# Fitting a minibinder to the helices of an AhpD family protein

A tryptophan stands out in this site on the alkylhydroperoxidase AhpD family core domain-containing protein from Burkholderiales. Three side chains of the starting 93-residue minibinder gathered around it.

Target sequence: MLDWIARRQMAAFEKKYGYDMGYARDLLRFSKPAFWKFARLMPLGQHREGVPKAAWHAAKIVGARSEDCGPCVQLVVDMAREDGVPDAVVRAVLRDDVAALDADTALACRYARAVVARDAQALVLRDEVVQRFGPPALASLALALTASRMFPMVKAALGHGHACLRVKVGNEVVAPVPMQNAAHARPA

Starting binder: SAAEYQEEFEMKRFEMQVLINAYRQALDEYDDAVAAGKNPGDFLVTKAEIQQGLKDAKDALKNSRGMTLAQLKAALARAAKTVEDQTERLHAN

The two are predicted to dock like this:
């Protein structure tokens, strides 16, 4: 009974965003308890408190890009646009063009990239986020970044991963700047 | 144990929110069909019936902290059955 409802909600999500939910249907088929535990994580990616909208969405875009999942990046881009983030801002985030970003959005991008890369600068940027926006904003950016990485990771682990080569932003197609993260770094 | 009971209780509360969203989806589908030209009189379910189901599910979630796990499971089963039946009737020819 509840499975039927979950499948309908996944189908509606696919229709709205053009985003394949095959990995989630596999998870539901493999283990109902696992699927429902996974579904409970959706609110982690929905918490925005004290951080500007564009900055918050920028952290999500960076997170999804860091896991090299093209459809996942497209999804978070479409959600950012739906929430009113200007296309120029979304393109600048994808291109790592910090000069084209306002100071708030640029800080969120720098923070998110440093965390993903496990760069020592992450400590400084965390302090800057707290100083600029306050502690609730740091919590919001941390969860937005983490949630936007976690879903691509689960998707890839279930055999549904795809490389991120091109992303559509409005009428323009952007080739996102390659990102390195510690999980994708080559072994020495 | 008390931790296991609480975890299951919170999972069932989350499942009630899933059903609330299913009612909202049914209302959206109803409104979209009407906007596309379907006559409301041709549905096997009324908008008011779907709205009442949504209200009942929201009230059950609101009051869930005063329920036992068994009572919450029963409310969840009723809401799931209702939204499934209403959705099937909404999509009937």
């Amino acid at each position: 009974m509840l499975d039927w409802i979950a499948r309908r909600q996944m189908a509606a999500f696919e229709k709205k965003y053009g985003y394949d939910m095959g990995y989630a249907r596999d998870l539901l088929r493999f283990s109902k308890p696992a699927f429902w535990k996974f579904a409970r994580l959706m609110p982690l990616g929905q918490h925005r408190e004290g951080v500007p909208k564009a900055a918050w969405h920028a952290a999500k875009i960076v997170g999804a890009r860091s896991e090299d999942c093209g459809p996942c990046v497209q999804l978070v881009v479409d959600m950012a646009r739906e929430d009113g983030v200007p296309d120029a801002v979304v393109r600048a985030v994808l291109r790592d063009d910090v000069a084209a970003l306002d100071a708030d959005t640029a800080l969120a991008c720098r923070y998110a990239r440093a965390v993903v890369a496990r760069d020592a600068q992450a400590l400084v940027l965390r302090d800057e986020v707290v100083q600029r926006f306050g502690p609730p904003a740091l919590a919001s950016l941390a969860l937005a970044l983490t949630a936007s990485r976690m879903f691509p990771m689960v998707k890839a682990a279930l055999g549904h991963g795809h490389a991120c080569l091109r992303v559509k932003v409005g009428n323009e197609v952007v080739a996102p700047v390659p990102m390195q993260n510690a999980a994708h770094a080559r072994p020495a | 144990s008390a931790a296991e009971y609480q975890e299951e209780f919170e999972m069932k509360r989350f499942e009630m929110q899933v059903l609330i969203n299913a009612y909202r989806q049914a209302l959206d589908e109803y409104d979209d069909a009407v906007a596309a030209g379907k006559n409301p009189g041709d549905f096997l379910v009324t908008k008011a019936e779907i709205q009442q189901g949504l209200k009942d599910a929201k009230d059950a979630l609101k009051n869930s902290r005063g329920m036992t796990l068994a009572q919450l499971k029963a409310a969840l089963a009723r809401a799931a059955k209702t939204v499934e039946d209403q959705t099937e009737r909404l999509h009937a020819n």

That tryptophan, target W36, met binder helix 1, which also reached target L2 and I5. Binder helix 3 lay against target M1, W4, I5 and R8. All structures here were modelled, and all effects on binding were computed from them rather than measured.

## Step 1: N21L/A22Y

Binder N21 and A22 only grazed target Q9, with A22 also brushing I5. Predicted affinity fell sharply when both were mutated. The variant could not be placed reliably, so crowding by the much larger tyrosine is only a guess.

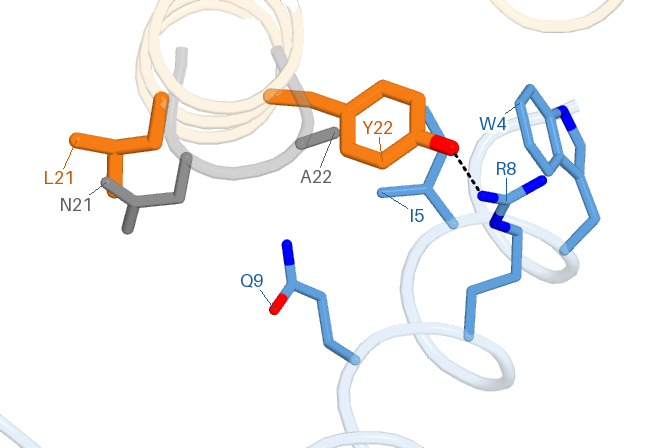
A22Y and N21L beside target W4, I5, R8 and Q9, with old side chains gray, new ones orange and target residues blue. These views use one predicted model apiece and draw its polar contacts as dashes; a bond that most other predictions lack is treated as absent in the text.

## Step 2: M11R/V18R

Arginines replaced binder M11, which lay across target W36, K37 and R40, and binder V18, which touched W36 and made a backbone hydrogen bond to target Q9. The pair was expected to reduce affinity severely. No dependable binding mode emerged, plausibly because two positive charges had replaced nonpolar cover beside an already basic patch.

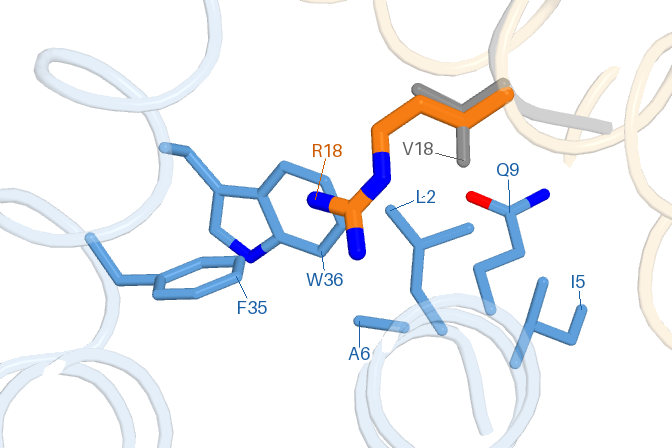
V18R, laid onto the earlier design's pose, with target L2, I5, A6, Q9, F35 and W36.

## Step 3: F14M/L19Y

Binder F14 rested against target W36, A39 and R40, and binder L19 against target L2 and I5. Mutating them brought a large decrease in predicted affinity and left the pose uncertain. Methionine lacks a flat ring and tyrosine is bulkier than leucine, so either could have spoiled the fit.

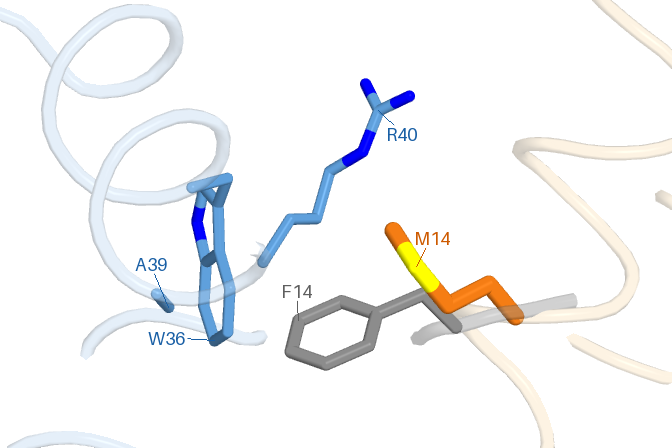
F14M with target W36, A39 and R40.

## Step 4: F14L/Q25Y

Leucine now replaced the binder's ring beside target W36, while binder Q25, which skimmed target R8, Q9 and A12, became tyrosine. Predicted affinity dropped steeply, and the starting binder remained the best design so far. No convincing complex formed in the models. Both F14 variants suggest that the ring matters, though each carried a second mutation.

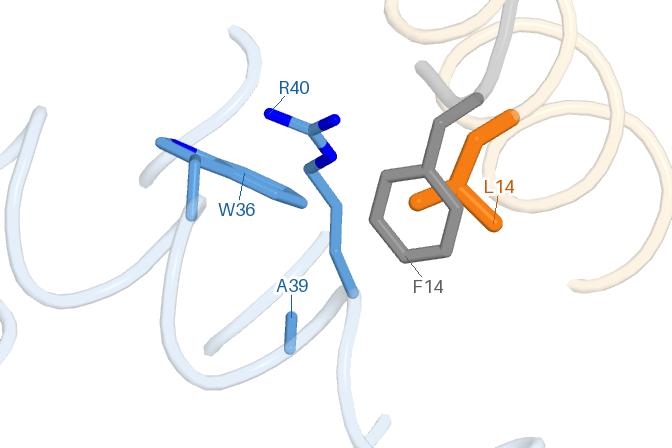
F14L with target W36, A39 and R40.

## Step 5: E15Q/T87I

Binder E15 leaned on target L2, and binder T87 on target W4 and R8. Together these mutations were expected to enhance affinity greatly, and both were carried forward. Q15 kept L2 and added target W36, while I87 held the same partners as threonine. Binder V18 lost its hydrogen bond. A neutral amide is probably easier to bury between nonpolar groups than a carboxylate, although this step did not separate the mutations.

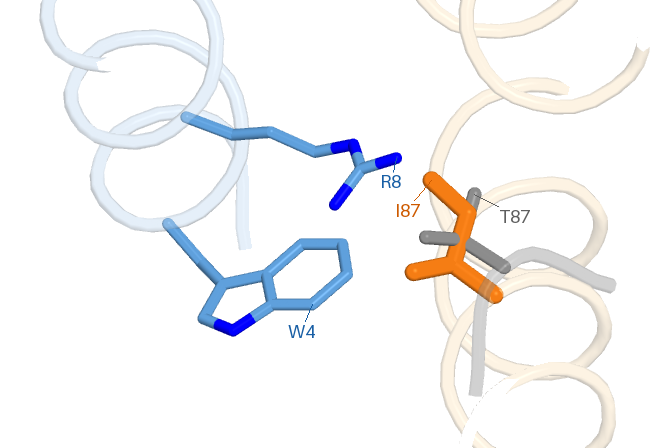
T87I with target W4 and R8.

## Step 6: Q15R/V83L

Binder Q15 bridged target L2 and W36, and binder V83 sat against target I5. With arginine and leucine there, predicted affinity decreased, and the pair was dropped. R15 kept both partners, but L83 met target W4 instead of I5, and binder L76 replaced L19 against target L2. The longer leucine may have shifted the packing, or the charge may have been costly.

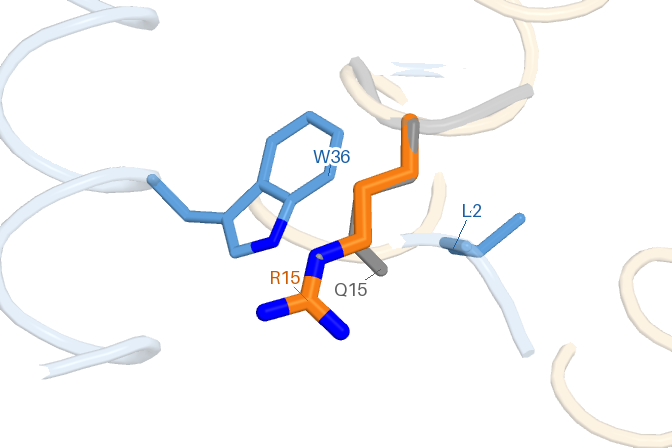
Q15R with target L2 and W36.

## Step 7: L19R/N21L

This step changed binder L19, which covered target L2 and I5, and binder N21, at the fringe of target Q9. A large loss of affinity was predicted, with no trustworthy pose. Arginine would seem a poor partner for two aliphatic side chains, but N21L may have contributed.

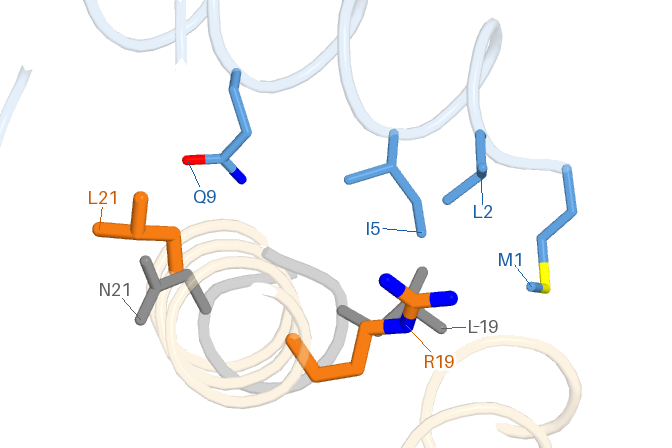
L19R and N21L with target M1, L2, I5 and Q9.

## Step 8: E84M/I87T

Binder E84 and I87 both touched target W4, and I87 also met target R8. Predicted affinity increased with this pair, making it the best design so far. M84 spanned target M1 and W4, T87 kept the same partners, and binder V18 regained its hydrogen bond. Methionine likely suits those nonpolar neighbours better than glutamate. Evidently isoleucine at 87 was dispensable here.

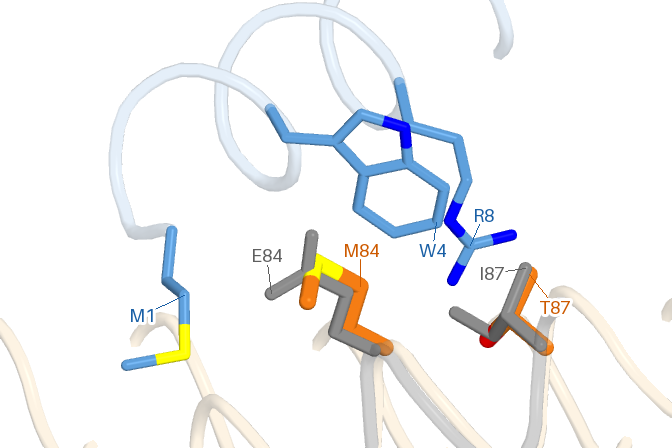
I87T and E84M with target M1, W4 and R8.

## Step 9: A80Y/V83L

Larger side chains replaced binder A80, against target M1, and binder V83, against target I5. The change was expected to reduce affinity and was not kept. Y80 nevertheless touched target M1, L2, W4 and I5 and hydrogen-bonded to the M1 backbone. As in step 6, L83 switched to W4 and binder L19 lost L2; the binder's V18 hydrogen bond also went. The new contacts may have cost better existing packing.

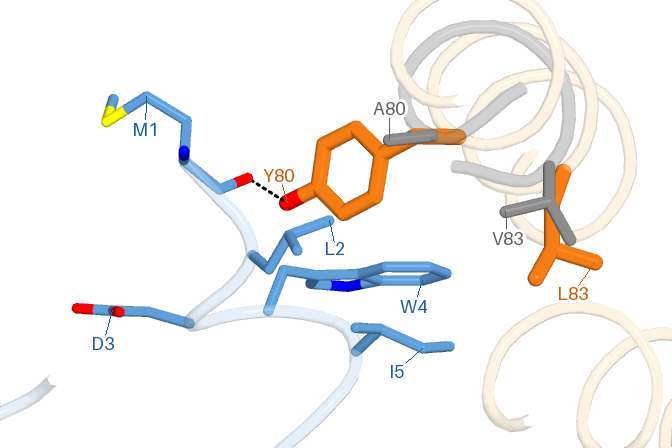
A80Y and V83L with target M1, L2, D3, W4 and I5.

## Step 10: D28K/E88L

Binder D28 had no lasting contact with the target, and binder E88 just reached target W4. Mutating them raised predicted affinity, and both changes were retained. L88 settled against W4, while K28 still had no regular partner. Elsewhere in the binder, Q25 gained target A12 and V18 lost its hydrogen bond. Better nonpolar cover of W4 is a likely explanation, though an electrostatic contribution from D28K cannot be excluded.

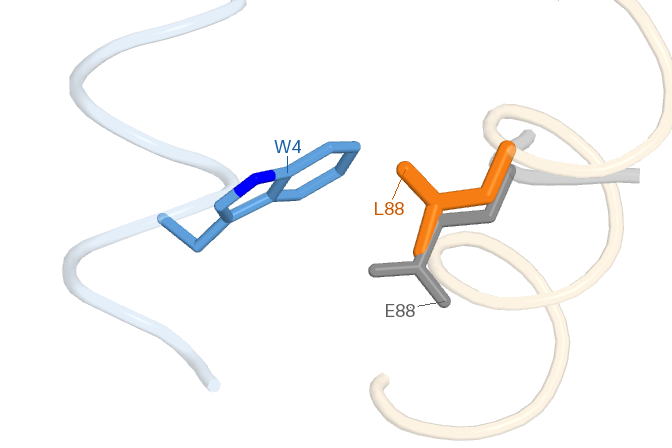
E88L with target W4.

## Step 11: L19E/A80T

Binder L19 still covered target L2 and I5, whereas binder A80 now only brushed target M1 and I5. With glutamate and threonine in their places, predicted affinity fell far below that of the best design so far. The pose was unresolved, but burying a carboxylate on that nonpolar patch would probably be expensive.

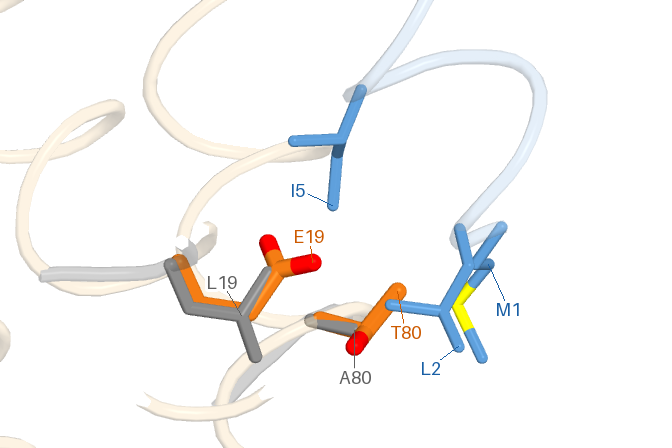
L19E and A80T, laid onto the earlier design's pose, with target M1, L2 and I5.

## Step 12: K81S/L88P

On helix 3, binder K81 lay along target M1 and binder L88 against target W4. These mutations were expected to reduce affinity substantially. Neither new residue held a contact, and binder L19, V83 and T87 lost target L2, I5 and R8, respectively. Proline may have distorted the helix, which would explain such widespread losses.

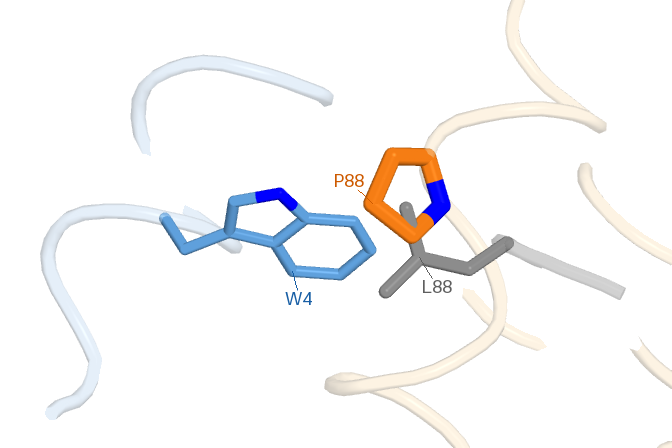
L88P with target W4.

## Step 13: A77Q/A80G

Both binder alanines lightly touched target M1, and A80 also grazed target I5. Predicted affinity was essentially unchanged, so the pair was not adopted. Q77 made firmer contact with M1, while G80 stayed marginal. Either both mutations mattered little or their effects cancelled.

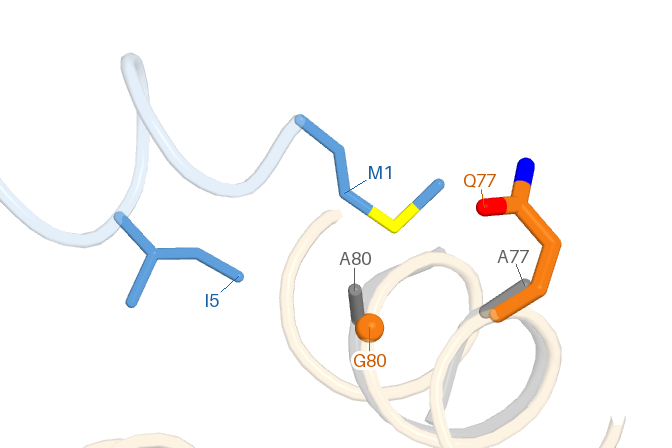
A80G and A77Q with target M1 and I5.

## Step 14: E10Y/A80H

Aromatic rings replaced binder E10, at the edge of target R40, and binder A80, near target M1 and I5. Predicted affinity went down. Y10 remained peripheral, while H80 met target M1 and L2 and hydrogen-bonded to the M1 backbone. Binder V18 and A22 gained contacts, but Q25, K81 and V83 lost theirs. As in step 9, a ring at position 80 may have displaced useful packing.

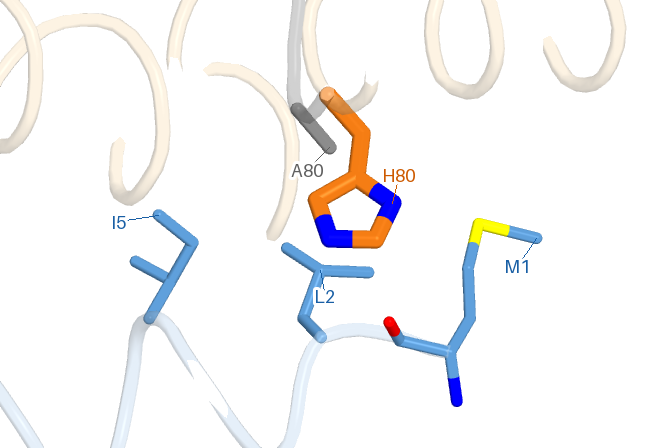
A80H with target M1, L2 and I5.

## Step 15: L19K/N21L

Lysine replaced binder L19 over target L2 and I5, and leucine replaced binder N21 near target Q9. The predicted decrease in affinity was large, and the binder found no reliable placement. A charge at position 19 again seems the likely cause, although N21L was never tested alone.

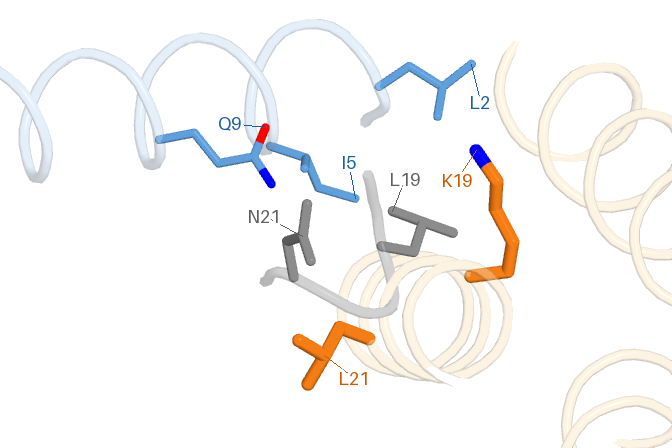
L19K and N21L with target L2, I5 and Q9.

## The resulting design: E15Q/D28K/E84M/E88L

The best design overall came from step 10, with predicted affinity far above that of the starting binder.

Final binder: SAAEYQEEFEMKRFQMQVLINAYRQALKEYDDAVAAGKNPGDFLVTKAEIQQGLKDAKDALKNSRGMTLAQLKAALARAAKTVMDQTLRLHAN

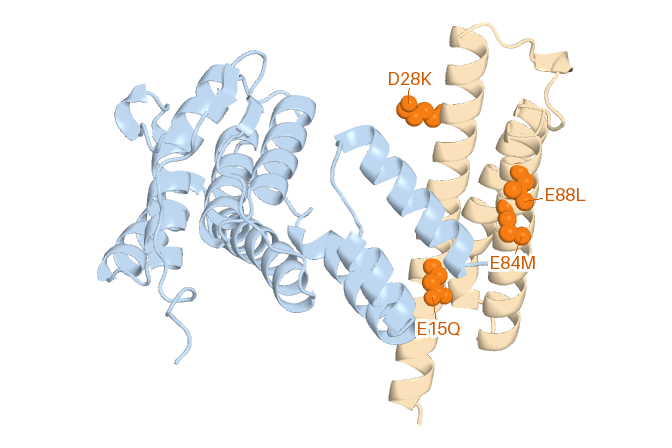
The whole final complex, with the target pale blue, the binder pale orange and side chains that differ from the start as orange spheres.

## What this target wants from a binder

The predictions favor nonpolar cover for both target tryptophans. On binder helix 1, M11, an aromatic F14 and V18 surrounded target W36, a neutral Q15 bridged target W36 and L2, and an aliphatic L19 covered target L2 and I5. On binder helix 3, M84, T87 and L88 covered target W4, with a compact V83 on target I5 and K81 along target M1. Target R8 took polar partners, a salt bridge from binder E29 and a hydrogen bond from binder H91.

Because mutations came in pairs, preferences at single positions remain inferences. Within that limit, the predictions favor keeping binder position 80 small and replacing the glutamates at 15, 84 and 88 with uncharged side chains. They argue against charge at 19, arginines around target W36, losing the ring at 14, leucine at 21 or 83, and proline in helix 3.